Minibinder variants against a Streptomyces phosphoribosyl-ATP pyrophosphohydrolase

The target is phosphoribosyl-ATP pyrophosphohydrolase from Streptomyces, an enzyme of histidine biosynthesis. The site is a helical surface where acidic side chains and a cluster of arginines lie beside small nonpolar patches.

Target sequence: MTYDPMARLAEFHAAFGIENERDSDDKENLVLLRRRLVAEEADEVCVELARLARRVERRQLGRSARIALAKELADLLYVTYGTAEVLNIPLPQVFEEVHRSNLSKLGLDGRPIRRFDGKVLKGPNYVEADVERVLFSAAPGQEAA

The starting design is a minibinder of 71 residues: MSELVRRLLRRIEKVIERHRRYGGDETLDLLIEDVYIAAAYIIERYRDELSPRDVADIIAIAEGIERELRQ

Folding the sequences together gives this model.
């Protein structure tokens, strides 16, 4: 079975009667709901990361913090893909373009260039992610809304 | 208590729920610490939207939860 989170979210939205932007009578409220859902799951992920960091610091390894973090990471992905599905964003394709751009940070020798604090710097072949192309380069006769 | 504070307290309640569900190998002291970690995160994250009274309410509720858990 192929991993297809957009199809899974479309299935969920259809089953629960969740409106798509194309069909909504209140697009502003639709967007504001998505902002709230994403913020809530991001908050929960951050709380779980704070818990995990404390467990690591105290050398008190347990399964609970890892299980909870895994659940909240999945929930954040779920609402993120849900937001993309509702707003008709081809998120997997955007993700691949971002990945391509991030890998282009490698130096000419194929190795990372790092700042003193470990942050990966842009190498000479770096190419910015071209999200505009991904979103709006539809076949002739189609237009992004 | 404001609606914002009430909504944010649900994050603290989730800490307790997760402990009940997954925390069989963790002590009560760790649960209590997690309650305060969640409260501190909320206060810092929403600092610009919380009044001093809201902050005091969040802290008082976390302390009340600690007292109940230690009974």
């Amino acid at each position: 079975m192929t991993y297809d989170p957009m199809a899974r979210l479309a299935e969920f939205h259809a089953a629960f009667g969740i409106e798509n932007e194309r069909d909504s009578d209140d697009k502003e409220n639709l967007v504001l709901l998505r902002r709230r859902l994403v913020a809530e799951e991001a908050d929960e992920v951050c709380v779980e990361l704070a818990r995990l960091a404390r467990r690591v610091e105290r050398r008190q390894l347990g399964r609970s913090a890892r299980i909870a973090l895994a659940k909240e990471l999945a929930d954040l992905l779920y609402v993120t893909y849900g937001t993309a599905e509702v707003l008709n964003i081809p998120l997997p394709q955007v993700f691949e373009e971002v990945h391509r751009s991030n890998l282009s940070k490698l130096g000419l020798d194929g190795r990372p260039i790092r700042r003193f604090d470990g942050k990966v710097l842009k190498g000479p072949n770096y190419v910015e992610a071209d999200v505009e192309r991904v979103l709006f380069s539809a076949a002739p006769g189609q237009e992004a809304a | 208590m404001s609606e914002l504070v009430r909504r944010l307290l649900r994050r603290i309640e989730k800490v307790i729920e997760r402990h009940r569900r997954y925390g069989g190998d963790e002590t009560l002291d760790l649960l209590i610490e997690d309650v305060y970690i969640a409260a501190a995160y909320i206060i810092e994250r929403y600092r610009d939207e919380l009044s001093p009274r809201d902050v005091a309410d969040i802290i008082a509720i976390a302390e009340g939860i600690e007292r109940e858990l230690r009974q």

All structures and binding outcomes here come from a model's predictions, and none has been measured in an experiment.

Two binder helices face the site. On helix 1, R11, K14 and R18 meet target glutamates, and Y22 rests against target S64 and I67. E26 in the loop and E33 and D34 on helix 2 pair with target arginines, with L30 and I37 packed alongside. Farther along helix 2, Y41 and Y46 reach target D43. Each mutant is made from and compared with the template, meaning the best design so far. Residues belong to the binder unless marked as the target's.

The first mutant, Y22F, removes the hydroxyl from the tyrosine lying against target S64 and I67. The edit is predicted to be neutral, and the template keeps Y22. Phenylalanine touches the same residues, which suggests that the hydroxyl adds little.

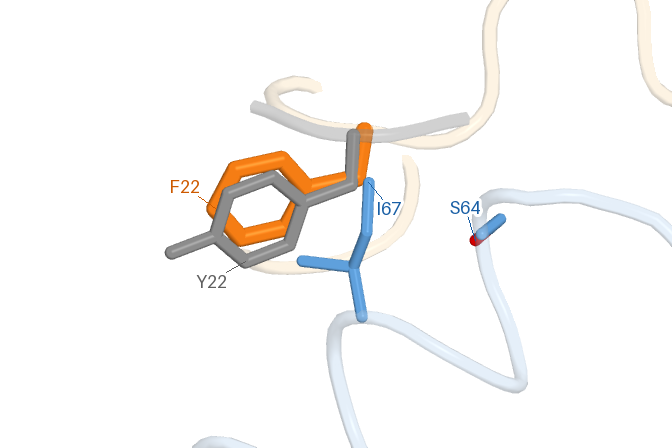
Y22F beside target S64 and I67, with the old side chain in gray, the new one in orange and target residues in blue. These views use one predicted model apiece and draw its polar contacts as dashes; some don't hold up in repeat predictions, and the text doesn't count them.

R11N puts a short amide in place of the helix 1 arginine that packs against target E44. Predicted affinity holds about level, and the edit is not kept. Asparagine only grazes target D43, E44 and V47, so the arginine seems to bring little net benefit despite its acidic surroundings.

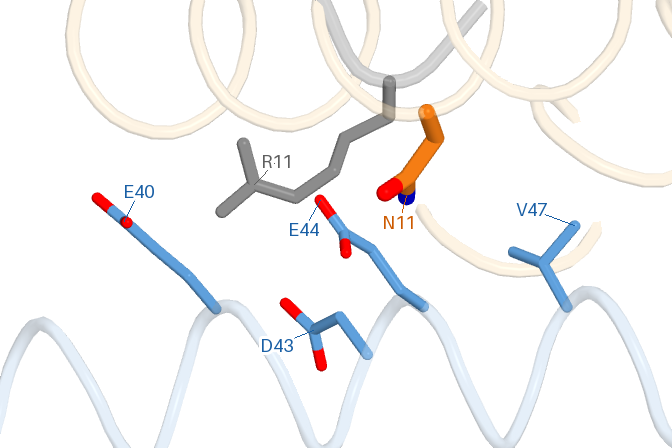
R11N with target E40, D43, E44 and V47.

On helix 2, Y46F alters a tyrosine that both touches target D43 and hydrogen-bonds to it. By the model, this mutant is about as likely to bind as the template, which stays as it is. The hydrogen bond disappears and the ring hardly reaches target D43, implying that this contact is dispensable.

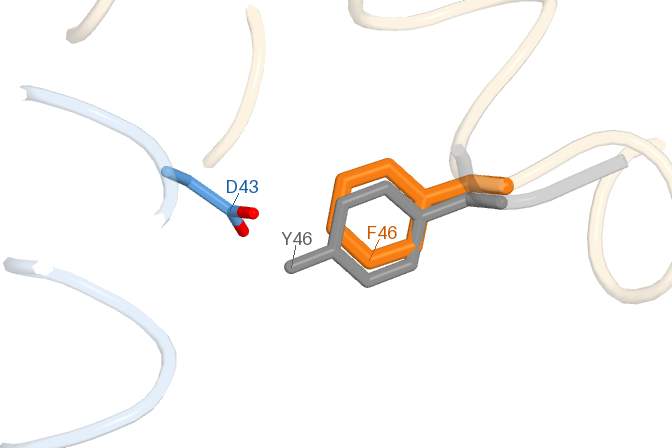
Y46F next to target D43.

Y41M replaces the other tyrosine hydrogen-bonded to target D43, one whose ring lies across target D43, C46 and V47. Predicted affinity falls, and Y41 stays. The model cannot place the mutant with confidence, so its contacts are unknown. A flexible methionine plausibly substitutes for neither the flat ring nor its hydroxyl.

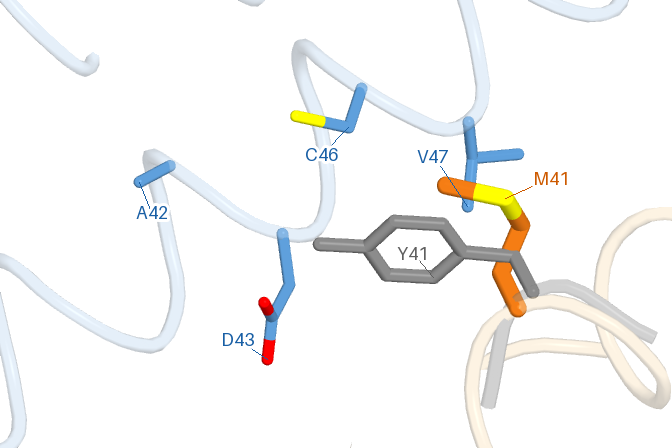
Y41M with target A42, D43, C46 and V47.

Y41I tries a branched hydrophobic side chain in place of the same ring over target D43, C46 and V47. This edit is predicted to be deleterious and is dropped. Again there is no reliable bound structure, but the two results suggest that hydrophobicity alone is not enough here.

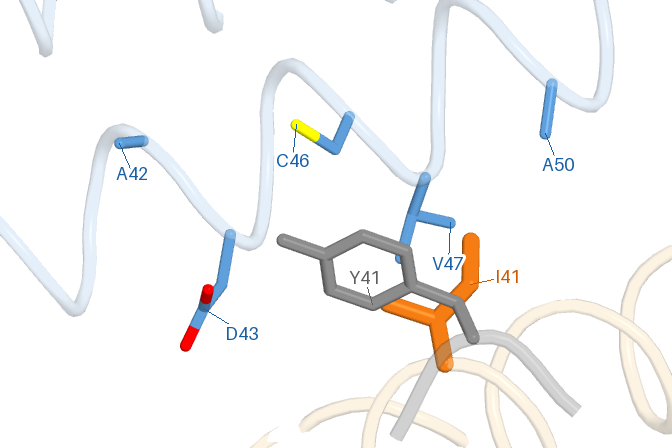
Y41I with target A42, D43, C46, V47 and A50.

R11L exchanges the arginine against target E44 for leucine. Predicted affinity rises sharply, and the mutant becomes the template. L11 packs against target D43, E44 and V47, while K14 now sits near the like charge of target K71. Leucine probably covers the valine and the carbon portions of the two acids better than arginine or the smaller, polar asparagine does.

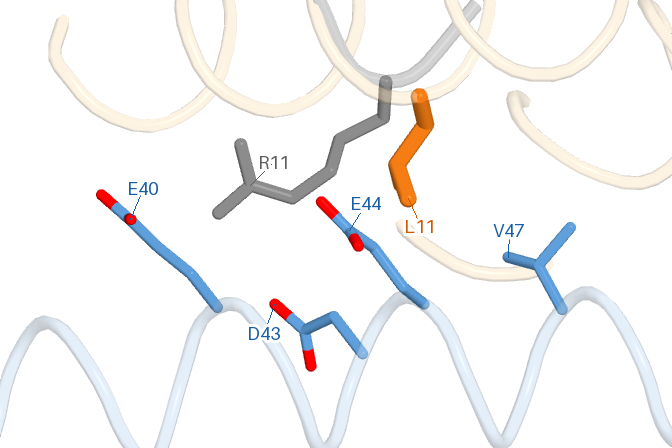
R11L among target E40, D43, E44 and V47.

L8K places a positive charge on helix 1, where the leucine has no consistent contact with the target. The mutant is more likely to bind, by the model, and K8 joins L11 in the template. The lysine forms a salt bridge with target D43, the likely source of the gain, although R7 gives up its own bridge to that residue. Among other shifts, Y22 gains contact with target A68 as R18 loses it, and K14 is no longer close to target K71.

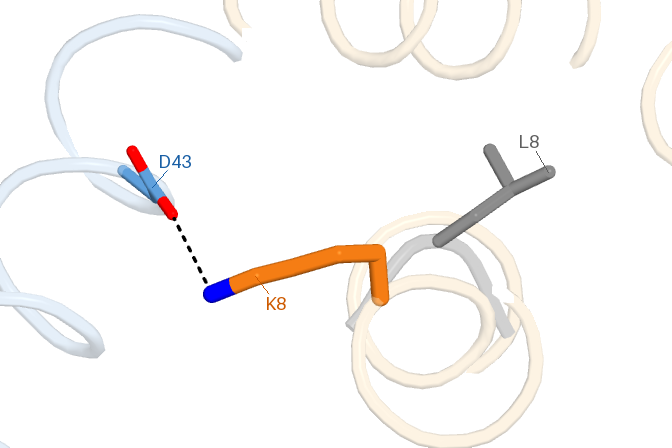
L8K beside target D43.

L11V/L30K/D34E changes both helices. In the template, L11 covers target D43, E44 and V47, L30 leans on target R55, and D34 forms salt bridges with target R51 and R55. Predicted affinity falls steeply, and none of the edits is kept. The bound arrangement is too uncertain to read. Valine may fall short of its patch, lysine may be repelled by the arginines, and glutamate may misplace a carboxylate, but these effects cannot be separated.

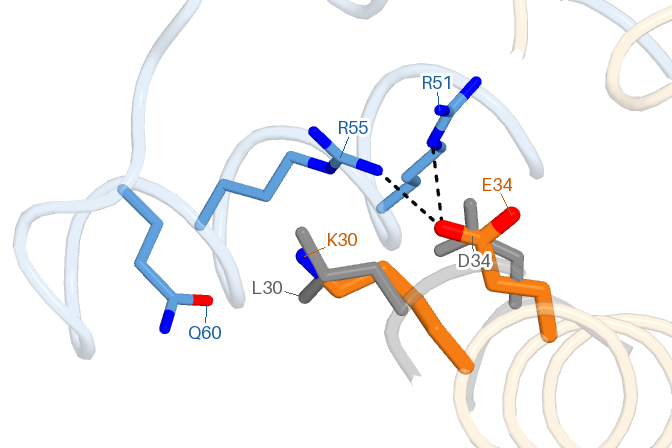
D34E and L30K with target R51, R55 and Q60.

E26D shortens the loop glutamate, which in this template pairs with target R51 and R55 and touches target S64. The edit is predicted to be beneficial and is carried forward. D26 keeps only the bridge to target R55 and hydrogen-bonds to target S64, while Y22 loses a backbone hydrogen bond to that serine and R18 regains contact with target A68. The shorter acid may hold its partners with less flexibility, though this exchange of contacts does not clearly explain the gain.

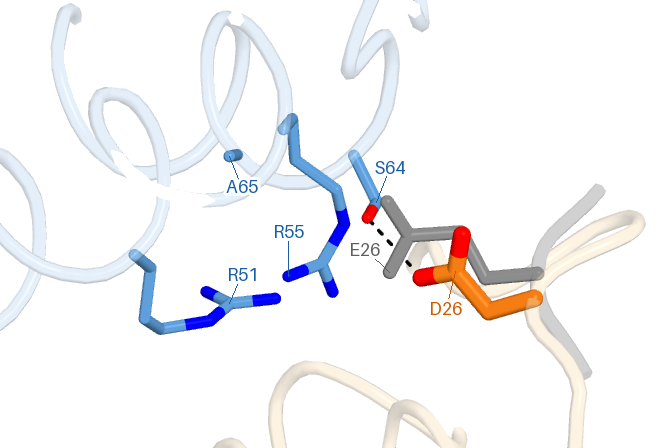
E26D with target R51, R55, S64 and A65.

Next comes R7Y/E33K/A38Y. R7 now has no stable target partner, E33 forms salt bridges with target R54 and R58, and A38 just brushes target V47. The model finds this mutant far less likely to bind, so the template stands. No dependable structure of the complex emerges. Reversing a charge beside two arginines could be costly, as could fitting a tyrosine into an alanine's space, but no single edit can be blamed.

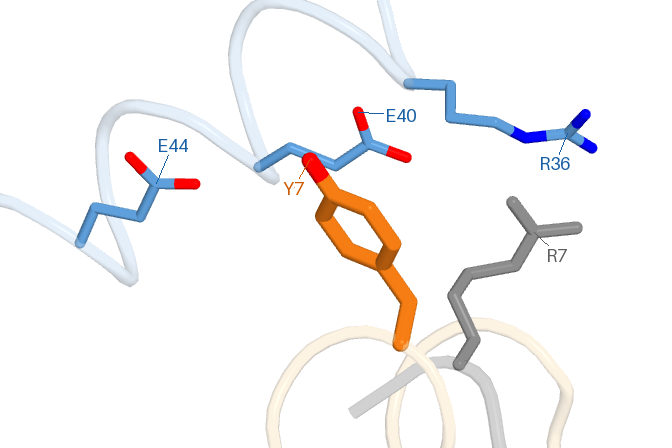
R7Y, with the mutant laid onto the template's pose, near target R36, E40 and E44.

Y22Q swaps the ring lying on target S64, I67 and A68 for a polar amide. Predicted affinity falls, and the tyrosine is retained. Of those partners, glutamine keeps only target S64. Elsewhere, D26 gains a salt bridge with target R51 and R18 loses one with target E44. Uncovering the nonpolar target I67 and A68 is the likely cost.

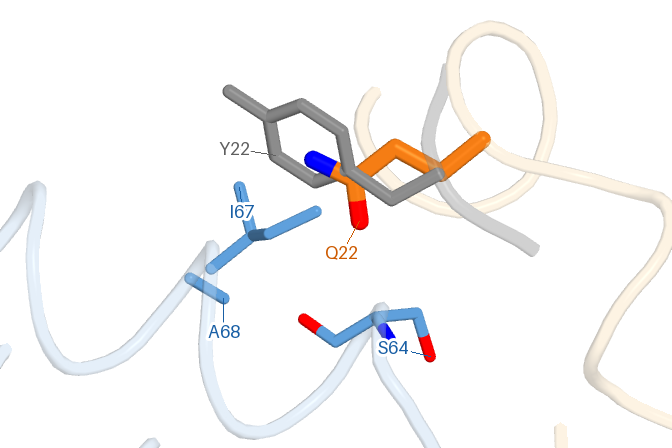
Y22Q against target S64, I67 and A68.

Y22H puts a smaller, more polar ring where tyrosine meets the same three target residues. It is predicted to be deleterious and is set aside. Histidine makes only glancing contact with target S64. K14 gains a bridge to target E72, but R18 loses its bridge to target E44 and approaches the positive target R51. Aromatic character alone appears insufficient if the ring does not cover target I67.

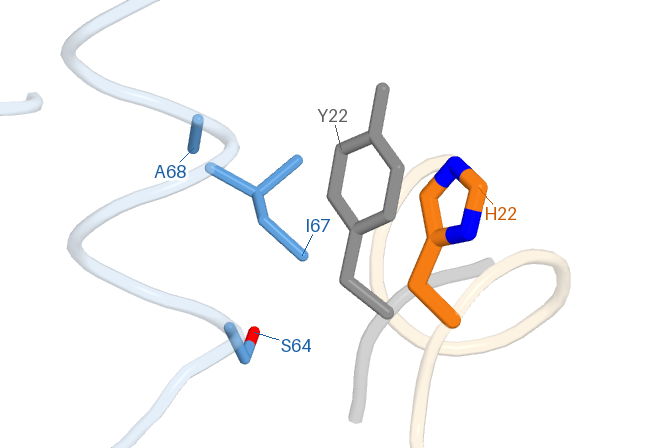
Y22H against target S64, I67 and A68.

R18Y/D26E/L30D combines two new substitutions with a return to the original loop residue. In the template, R18 bridges to target E44, E48 and E72 and touches target A68, D26 engages target R55 and S64, and L30 rests on target R55 and R58. Predicted affinity rises, and all three edits enter the template.

Y18 packs against target A68 and E72 and hydrogen-bonds to the latter, E26 pairs with target R55, and D30 forms a salt bridge with target R58. V15 also meets target R51, and K14 bridges to target E72 while nearing target K71. Ring packing and an added acid among the arginines may both help, but neither is tested alone. Since E26D was favorable by itself, its reversal may simply be carried by the other edits.

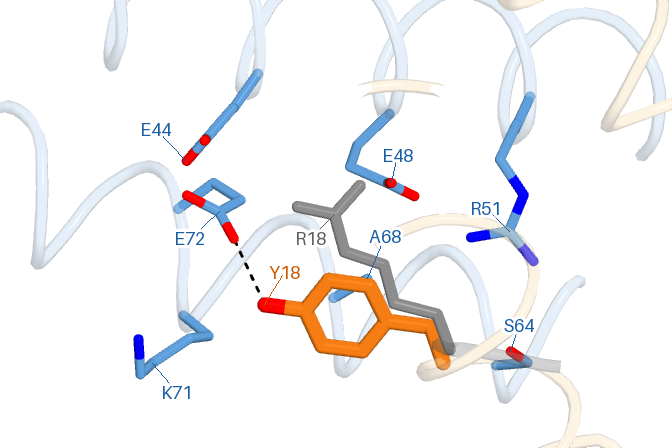
R18Y with target E44, E48, R51, S64, A68, K71 and E72.

E33Q removes the charge from the glutamate paired with target R54 and R58. Predicted affinity is essentially unchanged, and E33 remains. Glutamine still lies against target R54 and hydrogen-bonds to target R58, which apparently makes up for the salt bridges.

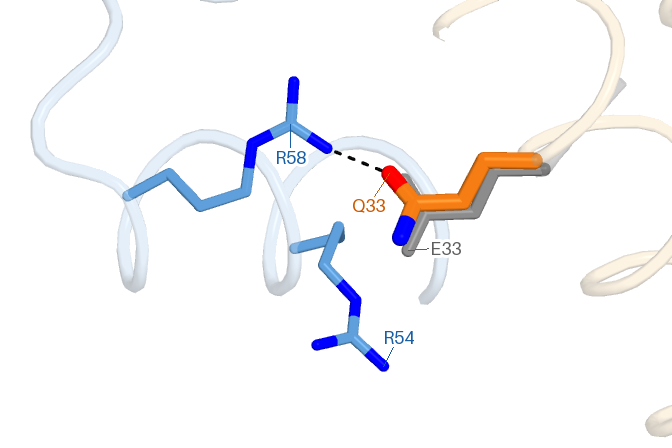
E33Q beside target R54 and R58.

Y22W enlarges the ring that now touches target S64 and I67. The edit is predicted to be neutral and is not adopted. Tryptophan keeps both contacts and adds target A68, while E26 gains a hydrogen bond to target S64 and V15 parts from target R51. Once a large hydrophobic ring covers this patch, more area seems to add little.

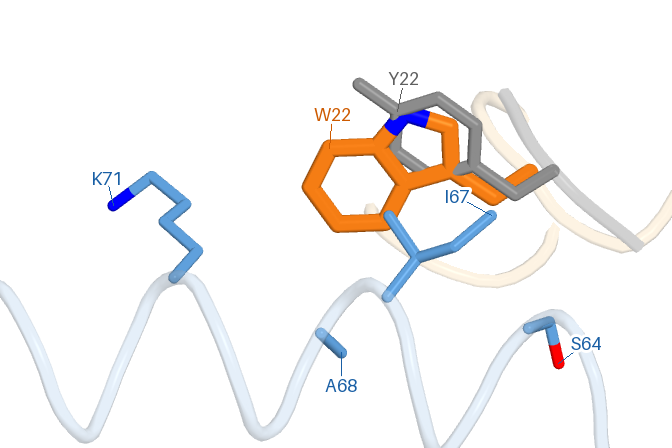
Y22W with target S64, I67, A68 and K71.

D30Q replaces the aspartate bridged to target R58 with a longer, uncharged side chain. By the model, binding is about as likely as before, and the template keeps D30. Q30 hydrogen-bonds to target Q60 and E26 to target S64, which may offset the lost charge pair.

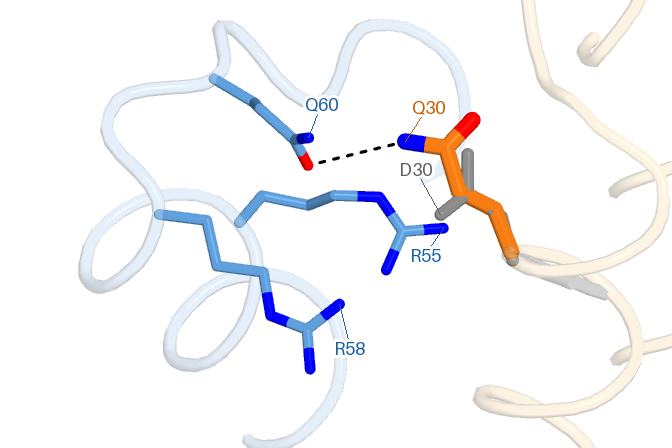
D30Q with target R55, R58 and Q60.

Y41K puts lysine in place of the tyrosine that hydrogen-bonds to target D43 and covers target C46 and V47. The edit is predicted to be strongly deleterious and is rejected. The model gives no trustworthy placement for this mutant. Although lysine could in principle pair with the aspartate, it probably covers the nonpolar patch poorly, and its charge would be costly to bury there.

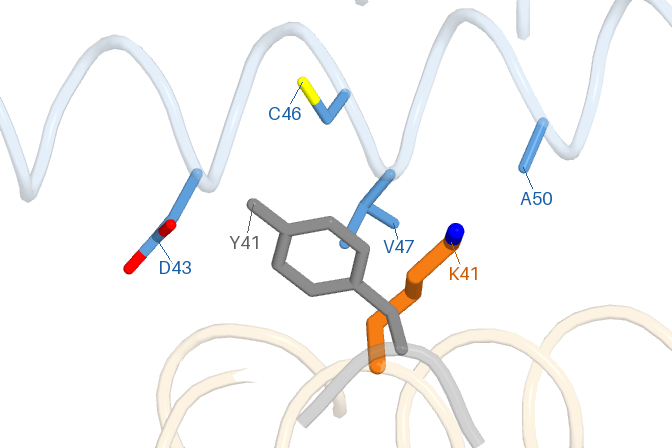
Y41K with target D43, C46, V47 and A50.

The best design overall is L8K/R11L/R18Y/L30D, with position 26 back at its starting glutamate. Its predicted affinity is far above that of the starting design, and its interface is modelled with confidence.

Final sequence: MSELVRRKLRLIEKVIEYHRRYGGDETLDDLIEDVYIAAAYIIERYRDELSPRDVADIIAIAEGIERELRQ

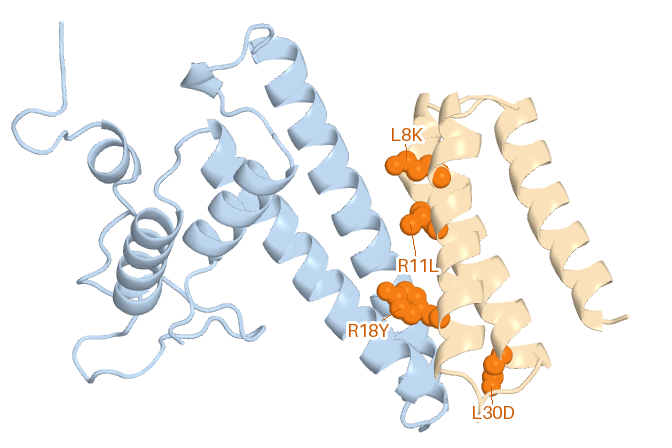
The whole final complex, with the target in pale blue, the binder in pale orange and side chains that differ from the start as orange spheres.

The predictions favor a binder that covers the nonpolar patches within this highly charged site. Around target V47, that means leucine at position 11, which gives the largest single gain, and tyrosine at 41, where methionine, isoleucine and especially lysine lower predicted affinity. Over target S64 and I67, position 22 suits a large hydrophobic ring: tyrosine, phenylalanine or tryptophan, rather than glutamine or histidine.

Around those patches, the predictions favor complementary polar groups, with lysine at 8 facing target D43 and an acid at 26 facing target R55, where aspartate is preferred in the only direct comparison. Tyrosine at 18 and aspartate at 30 are supported as part of a combination. K14, D34 and I37 also line the final interface, though their individual worth is untested. The hydroxyl at 46 appears optional, and either 30 or 33 can be glutamine. The combinations to avoid, by the model, put lysine opposite the target's arginines while also resizing other interface residues, and which of those changes does the harm remains open.